Interviewer: The target is a nucleotidyltransferase family protein from Actinomycetota.

Target sequence: MSDCRAVRLAALLRAGGARFEVVGGTARHLAGDPRVPRDLDVAVRPDDVEALAVALGGVGAVLDPARARRLRVLRVDTAYGPLDVFVGAA

Starting minibinder: GESLPEKIVRVFRRLPPEAKEVLREAKERMERGEEVDQDDFFYDVEEAMSPEESEEREDVYLELKAVAREVARSPISSAELYEAIVEVLRQ

Structure prediction before any mutation:
Amino acid sequence: MSDCRAVRLAALLRAGGARFEVVGGTARHLAGDPRVPRDLDVAVRPDDVEALAVALGGVGAVLDPARARRLRVLRVDTAYGPLDVFVGAA
Amino acid sequence: GESLPEKIVRVFRRLPPEAKEVLREAKERMERGEEVDQDDFFYDVEEAMSPEESEEREDVYLELKAVAREVARSPISSAELYEAIVEVLRQ
Repeated sequence: MSDCRAVRLAALLRAGGARFEVVGGTARHLAGDPRVPRDLDVAVRPDDVEALAVALGGVGAVLDPARARRLRVLRVDTAYGPLDVFVGAA
Repeated sequence: GESLPEKIVRVFRRLPPEAKEVLREAKERMERGEEVDQDDFFYDVEEAMSPEESEEREDVYLELKAVAREVARSPISSAELYEAIVEVLRQ
């Protein structure tokens, strides 16, 4: 929880206005898996990518919305560990 | 287009040896008649990666995570997973 950087990052991004679904290892950890994830995995709708970029800016990280939409899967480094972004279909 | 099992084979062929060992262990469990949870399996493969070792490792790691998400949303059959693992390990 508070000792998991991925969970902290998710909370900070949501406080910054981002809308996303936590997936992958972080989602498994939140559901009770004791393995502590090394990164945060999020699924985000194309329409929500700008809000994610703004929230990431608030924690000192950079996400280019056009690049995210084009690649559909990308990694962003943050002070709270890596963020893996999966841009979904609408 | 490429089916999900075909995509799994393509990604799994690029796995490093330590991650391929997870595939071998899963194959042996299936051959003993044990159930292999697909979400646990993909997570174990991911945890065996060392994405920080190279750009190639990081690229494979991200593709693996994308495939794992596709499987989580639309699970394949146990037979399909087994055949994909066997295909990768056959070389």

Designer: All structures and binding effects discussed here are predicted, not measured.

Interviewer: By your best estimate, does L64→T in the binder strengthen, weaken or preserve binding?

Designer: It strengthens predicted binding, making this variant the current lead. Neither residue at this helix 4 position keeps contact with the target. Elsewhere, binder E46 and M49 gain backbone hydrogen bonds to target R38, and binder D40 escapes the like charge of target D33, although binder K65 nears target R75. The benefit seems indirect.

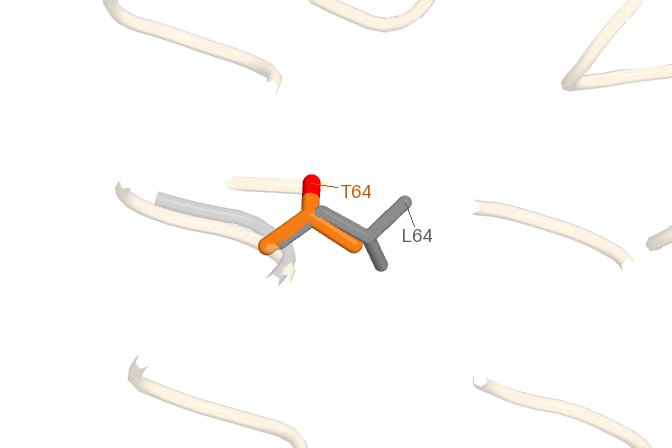
L64→T, with no target residue near enough to draw; close-ups show old side chains gray, new ones orange and target residues blue. In every panel, a dashed line is a polar contact in that particular model; the text follows the consensus of the predictions, so the two can differ.

Interviewer: What happens to affinity when Y43→F is introduced?

Designer: Predicted affinity falls sharply. Binder Y43, in helix 3, rests against target G25, R28 and R35, whereas the variant cannot be placed reliably. Only the hydroxyl is removed, suggesting that it matters beside those polar arginines.

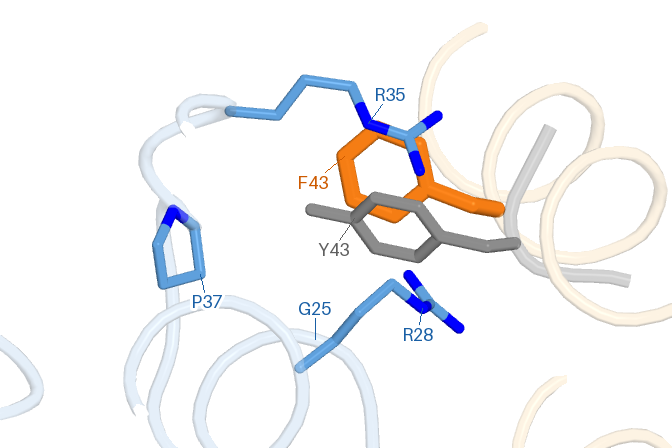
Y43→F, with target G25, R28, R35 and P37.

Interviewer: Is E58→L a stronger binder than the current lead?

Designer: No, it is predicted to be weaker. Both side chains lie against target R75 from helix 4, but glutamate probably suits that positive neighbour better. Binder M49 also loses its bond to target R38, though binder D40 gains a salt bridge with target R35.

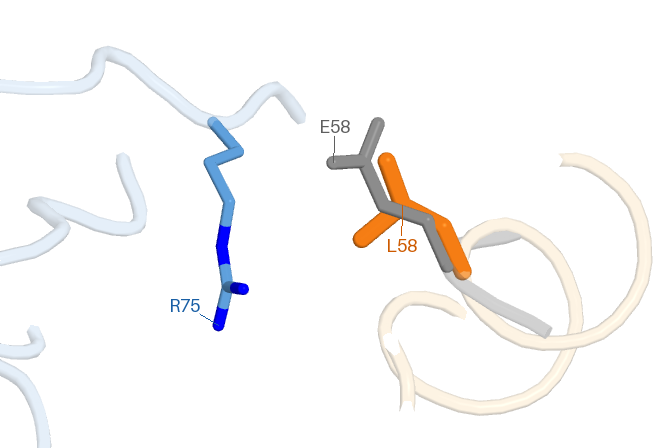
E58→L, with target R75.

Interviewer: Does D39→S + E47→Q improve affinity?

Designer: Yes, computed affinity improves, and both helix 3 substitutions are kept. Serine hydrogen-bonds to target R28, which the aspartate held through a backbone bond. Binder E47's salt bridge with target R38 gives way to glancing contact with target R35 and R38. Neither substitution can be credited alone.

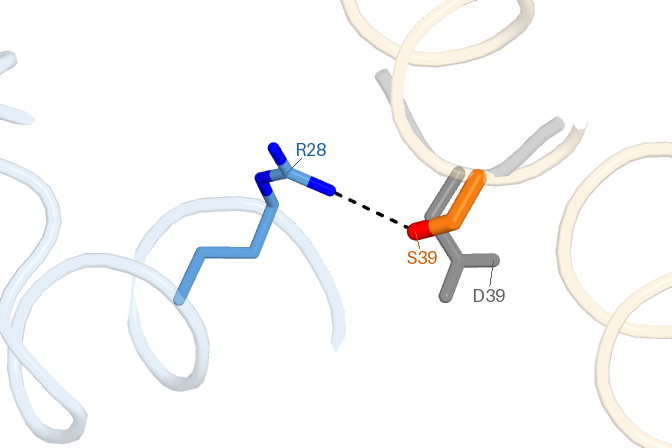
D39→S, with target R28.

Interviewer: Assess whether M49→I damages binding.

Designer: It doesn't; predicted binding improves, and I49 stays. This binder loop residue keeps its backbone hydrogen bond to target R38, so the contacts don't explain the gain. A branched side chain may steady the loop.

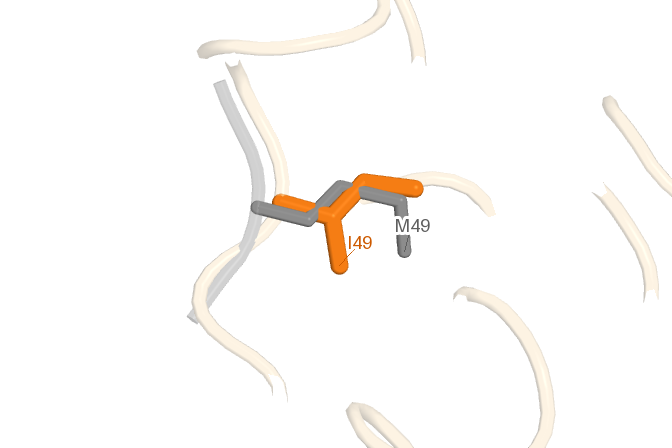
M49→I, with no target residue near enough to draw.

Interviewer: Does R69→L leave affinity intact?

Designer: Modelled affinity actually increases, so this becomes the current lead. Arginine leans on target F86 from helix 4, while leucine reaches both V23 and F86, plausibly a better match for that hydrophobic patch. Binder R73 also gains a salt bridge with target E21.

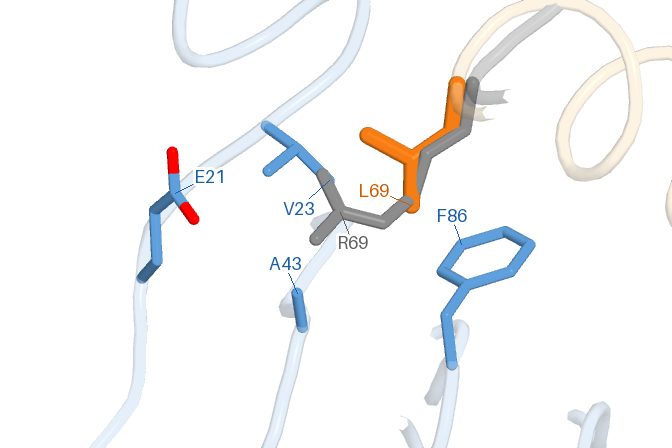
R69→L, with target E21, V23, A43 and F86.

Interviewer: Would you estimate that I49→D + L62→Q strengthens, weakens or preserves binding?

Designer: It greatly weakens predicted binding, leaving no dependable arrangement. In the current lead, I49 has its backbone bond to target R38, and L62, in helix 4, nestles against target V73, L74 and D84. Both hydrophobic side chains turn polar, and either could be responsible.

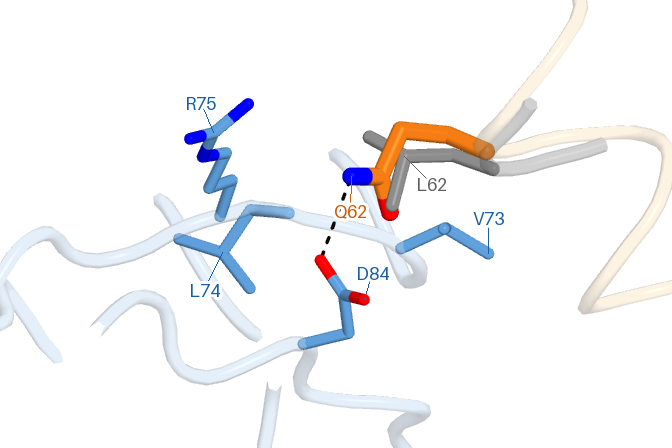
L62→Q, with target V73, L74, R75 and D84.

Interviewer: What happens to affinity with K65→R?

Designer: Computed affinity falls steeply. Binder K65, in helix 4, forms salt bridges with target D39, D41 and D84 and touches F86. Arginine keeps the charge, yet the binder's placement becomes uncertain. Its broader tip may not fit this acidic cluster.

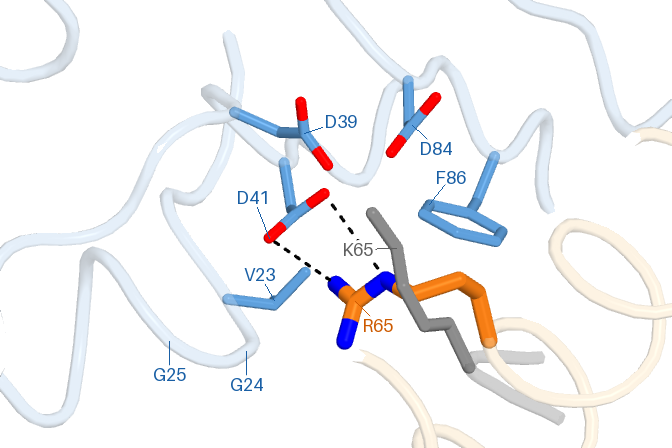
K65→R, with target residues including D39, D41, D84 and F86.

Interviewer: Is Y61→F stronger than the current lead?

Designer: No, weaker, by prediction. Binder Y61, in helix 4, sits against target R38 and D39 and hydrogen-bonds to the latter. Phenylalanine only grazes target D39, R75 and D84, and binder E46 and I49 lose their bonds to target R38. The hydroxyl appears to anchor this region.

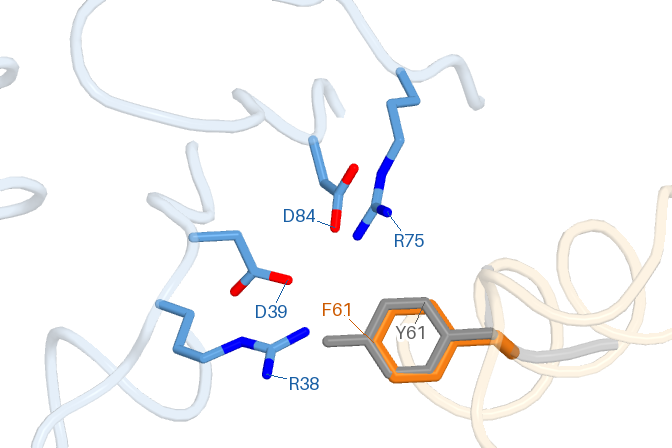
Y61→F, with target R38, D39, R75 and D84.

Interviewer: Can you tell me whether E58→F improves affinity?

Designer: No, predicted affinity drops a long way. The ring still meets target R75, but binder E46 and I49 let go of target R38, and binder Y61 stops resting on target D39. Like leucine, it removes the negative charge, and its bulk may add disruption.

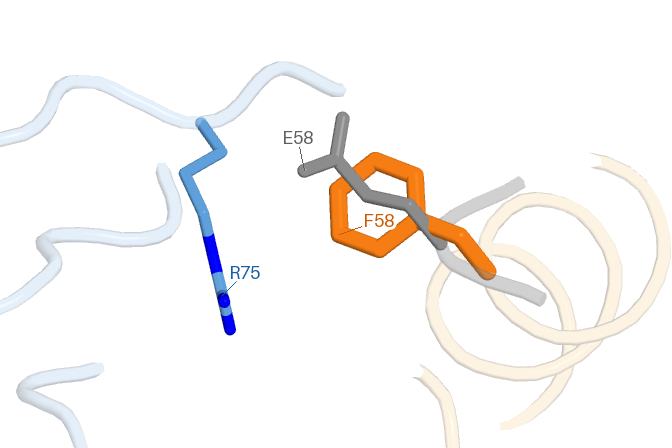
E58→F, with target R75.

Interviewer: Assess whether Y43→Q + P51→Y damages binding.

Designer: It does; modelled binding suffers badly. Binder Q43 keeps target R28 and R35 but loses G25, and binder S39 loses its backbone bond to target R28. In the binder's loop, P51 only brushes target R38 and R75, while Y51 presses against both and hydrogen-bonds to R75, which also gains a salt bridge with binder E58. Losing Y43 may outweigh these gains, though the substitutions aren't separated.

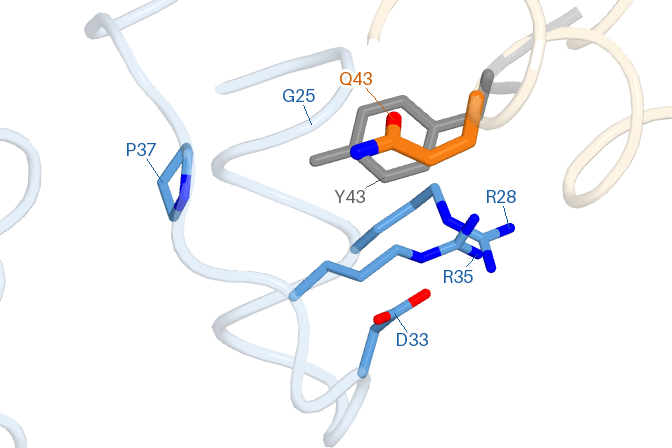
Y43→Q, with target G25, R28, D33, R35 and P37.

Interviewer: Does E46→D leave affinity intact?

Designer: No, expected affinity drops sharply. Binder E46, in helix 3, makes a backbone bond to target R38 despite lying near acidic target D39 and D41. Aspartate holds no lasting contact. Binder Y61 shifts its packing from target D39 to R75, and binder P51 settles against target R38. The shorter side chain may alter the local geometry.

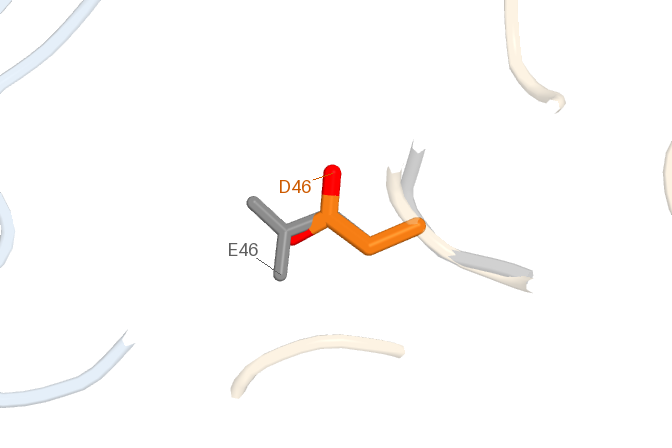
E46→D, with no target residue near enough to draw.

Interviewer: What is your estimate for Y61→I: strengthened, weakened or preserved binding?

Designer: Greatly weakened, by this prediction. Isoleucine loses tyrosine's hold on target R38 and D39, and the backbone bonds from binder E46 and I49 disappear too. Phenylalanine's milder loss suggests that both ring and hydroxyl contribute.

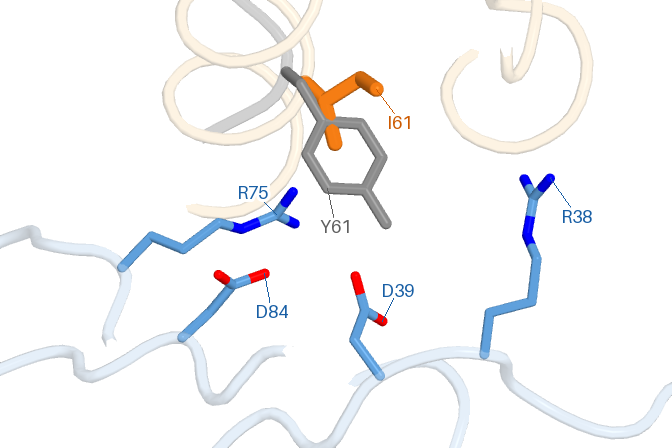
Y61→I, with target R38, D39, R75 and D84.

Interviewer: What happens when Y43→Q + K65→M is introduced?

Designer: Predicted affinity falls heavily, with no trustworthy placement. The binder gives up both the ring against target G25, R28 and R35 and the charge facing the target's aspartates. Either loss could account for it.

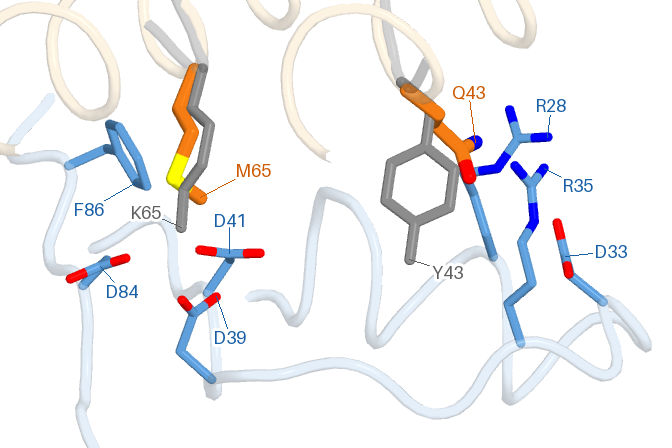
Y43→Q + K65→M laid onto the earlier design's pose, with target R28, D33, R35, D39, D41, D84 and F86.

Interviewer: Is K65→T a stronger binder than the current lead?

Designer: No, it is computed to be far weaker. The binder sits differently, with T65 against target R72 and V73. Short, neutral threonine presumably cannot replace lysine's salt bridges to target D39, D41 and D84.

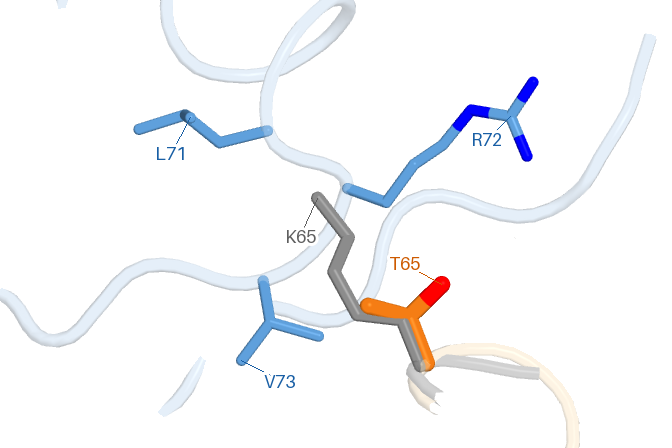
K65→T, with the old binder laid onto the new pose, beside target L71, R72 and V73.

Interviewer: Does E46→A improve affinity?

Designer: No, predicted affinity drops. Alanine makes no stable contact, and binder positions 46 and 49 both lose their backbone bonds to target R38. Glutamate's side chain seems to support those indirectly. Aspartate fares worse still, so charge alone is an unlikely explanation.

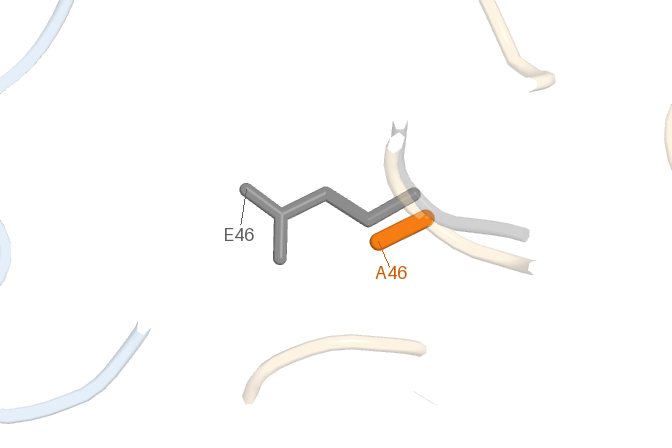
E46→A, with no target residue near enough to draw.

Interviewer: Assess whether E46→M + A66→D damages binding.

Designer: It does; computed binding suffers severely, and no convincing complex emerges. The variant replaces binder E46, which bonds to target R38, and puts a charge where A66, in helix 4, meets hydrophobic target F86. Both may hurt, but their shares are unknown.

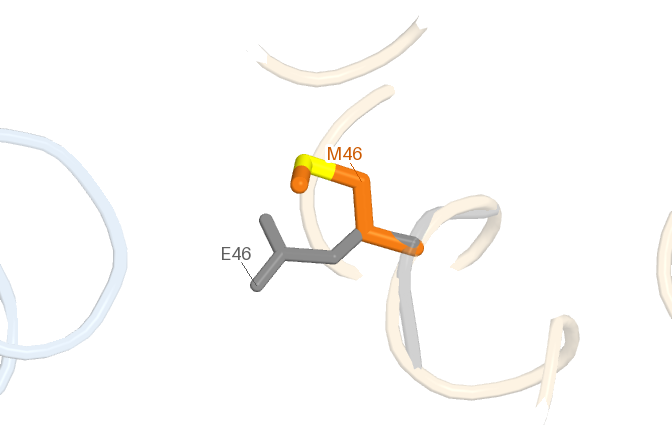
E46→M laid onto the earlier design's pose, with no target residue near enough to draw.

Interviewer: Does S39→Q leave affinity intact?

Designer: Yes, predicted affinity is about the same, and the current lead keeps S39. Serine holds target R28 through backbone and side-chain hydrogen bonds, while glutamine hardly reaches it, so those bonds appear dispensable.

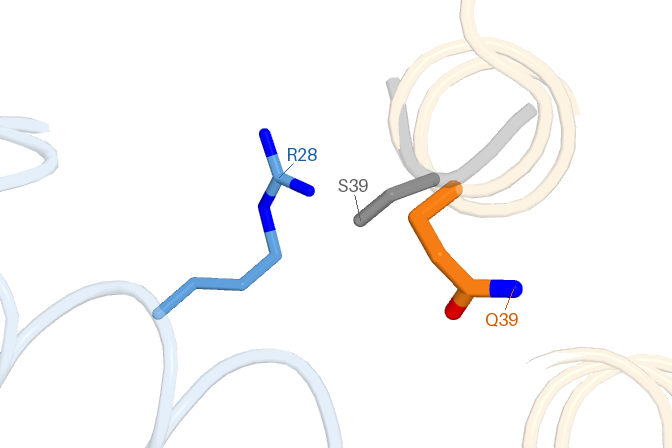
S39→Q, with target R28.

Interviewer: Which design is best overall?

Designer: The one carrying D39→S + E47→Q + M49→I + L64→T + R69→L. It is predicted to bind far better than the start, with a confidently modelled interface.

Final sequence: GESLPEKIVRVFRRLPPEAKEVLREAKERMERGEEVDQSDFFYDVEQAISPEESEEREDVYLETKAVALEVARSPISSAELYEAIVEVLRQ

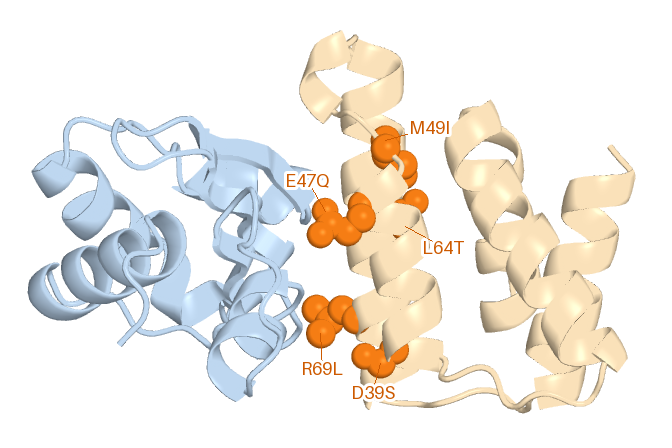
The final complex, with the target pale blue, the binder pale orange and side chains that differ from the start as orange spheres.

Interviewer: What does this target want from a binder?

Designer: The predictions favor lysine at binder position 65, facing target D39, D41 and D84. They favor tyrosine at 43, against target G25, R28 and R35, and at 61, hydrogen-bonded to target D39. Glutamate suits binder position 58, beside target R75, and position 46, which joins I49 in backbone bonding to target R38. Nonpolar binder L62, A66 and L69 cover target V73, L74, F86 and V23, while binder D40, D44 and R73 pair with target R28, R35 and E21, respectively. Binder T64 seems to help indirectly, and position 39 accepts serine or glutamine.

The predictions argue against hydrophobic residues at binder position 58 and, less certainly, polar ones at 49, 62 or 66. They also warn against assuming that similar side chains are interchangeable: Y43→F, E46→D and K65→R each carry a large predicted cost.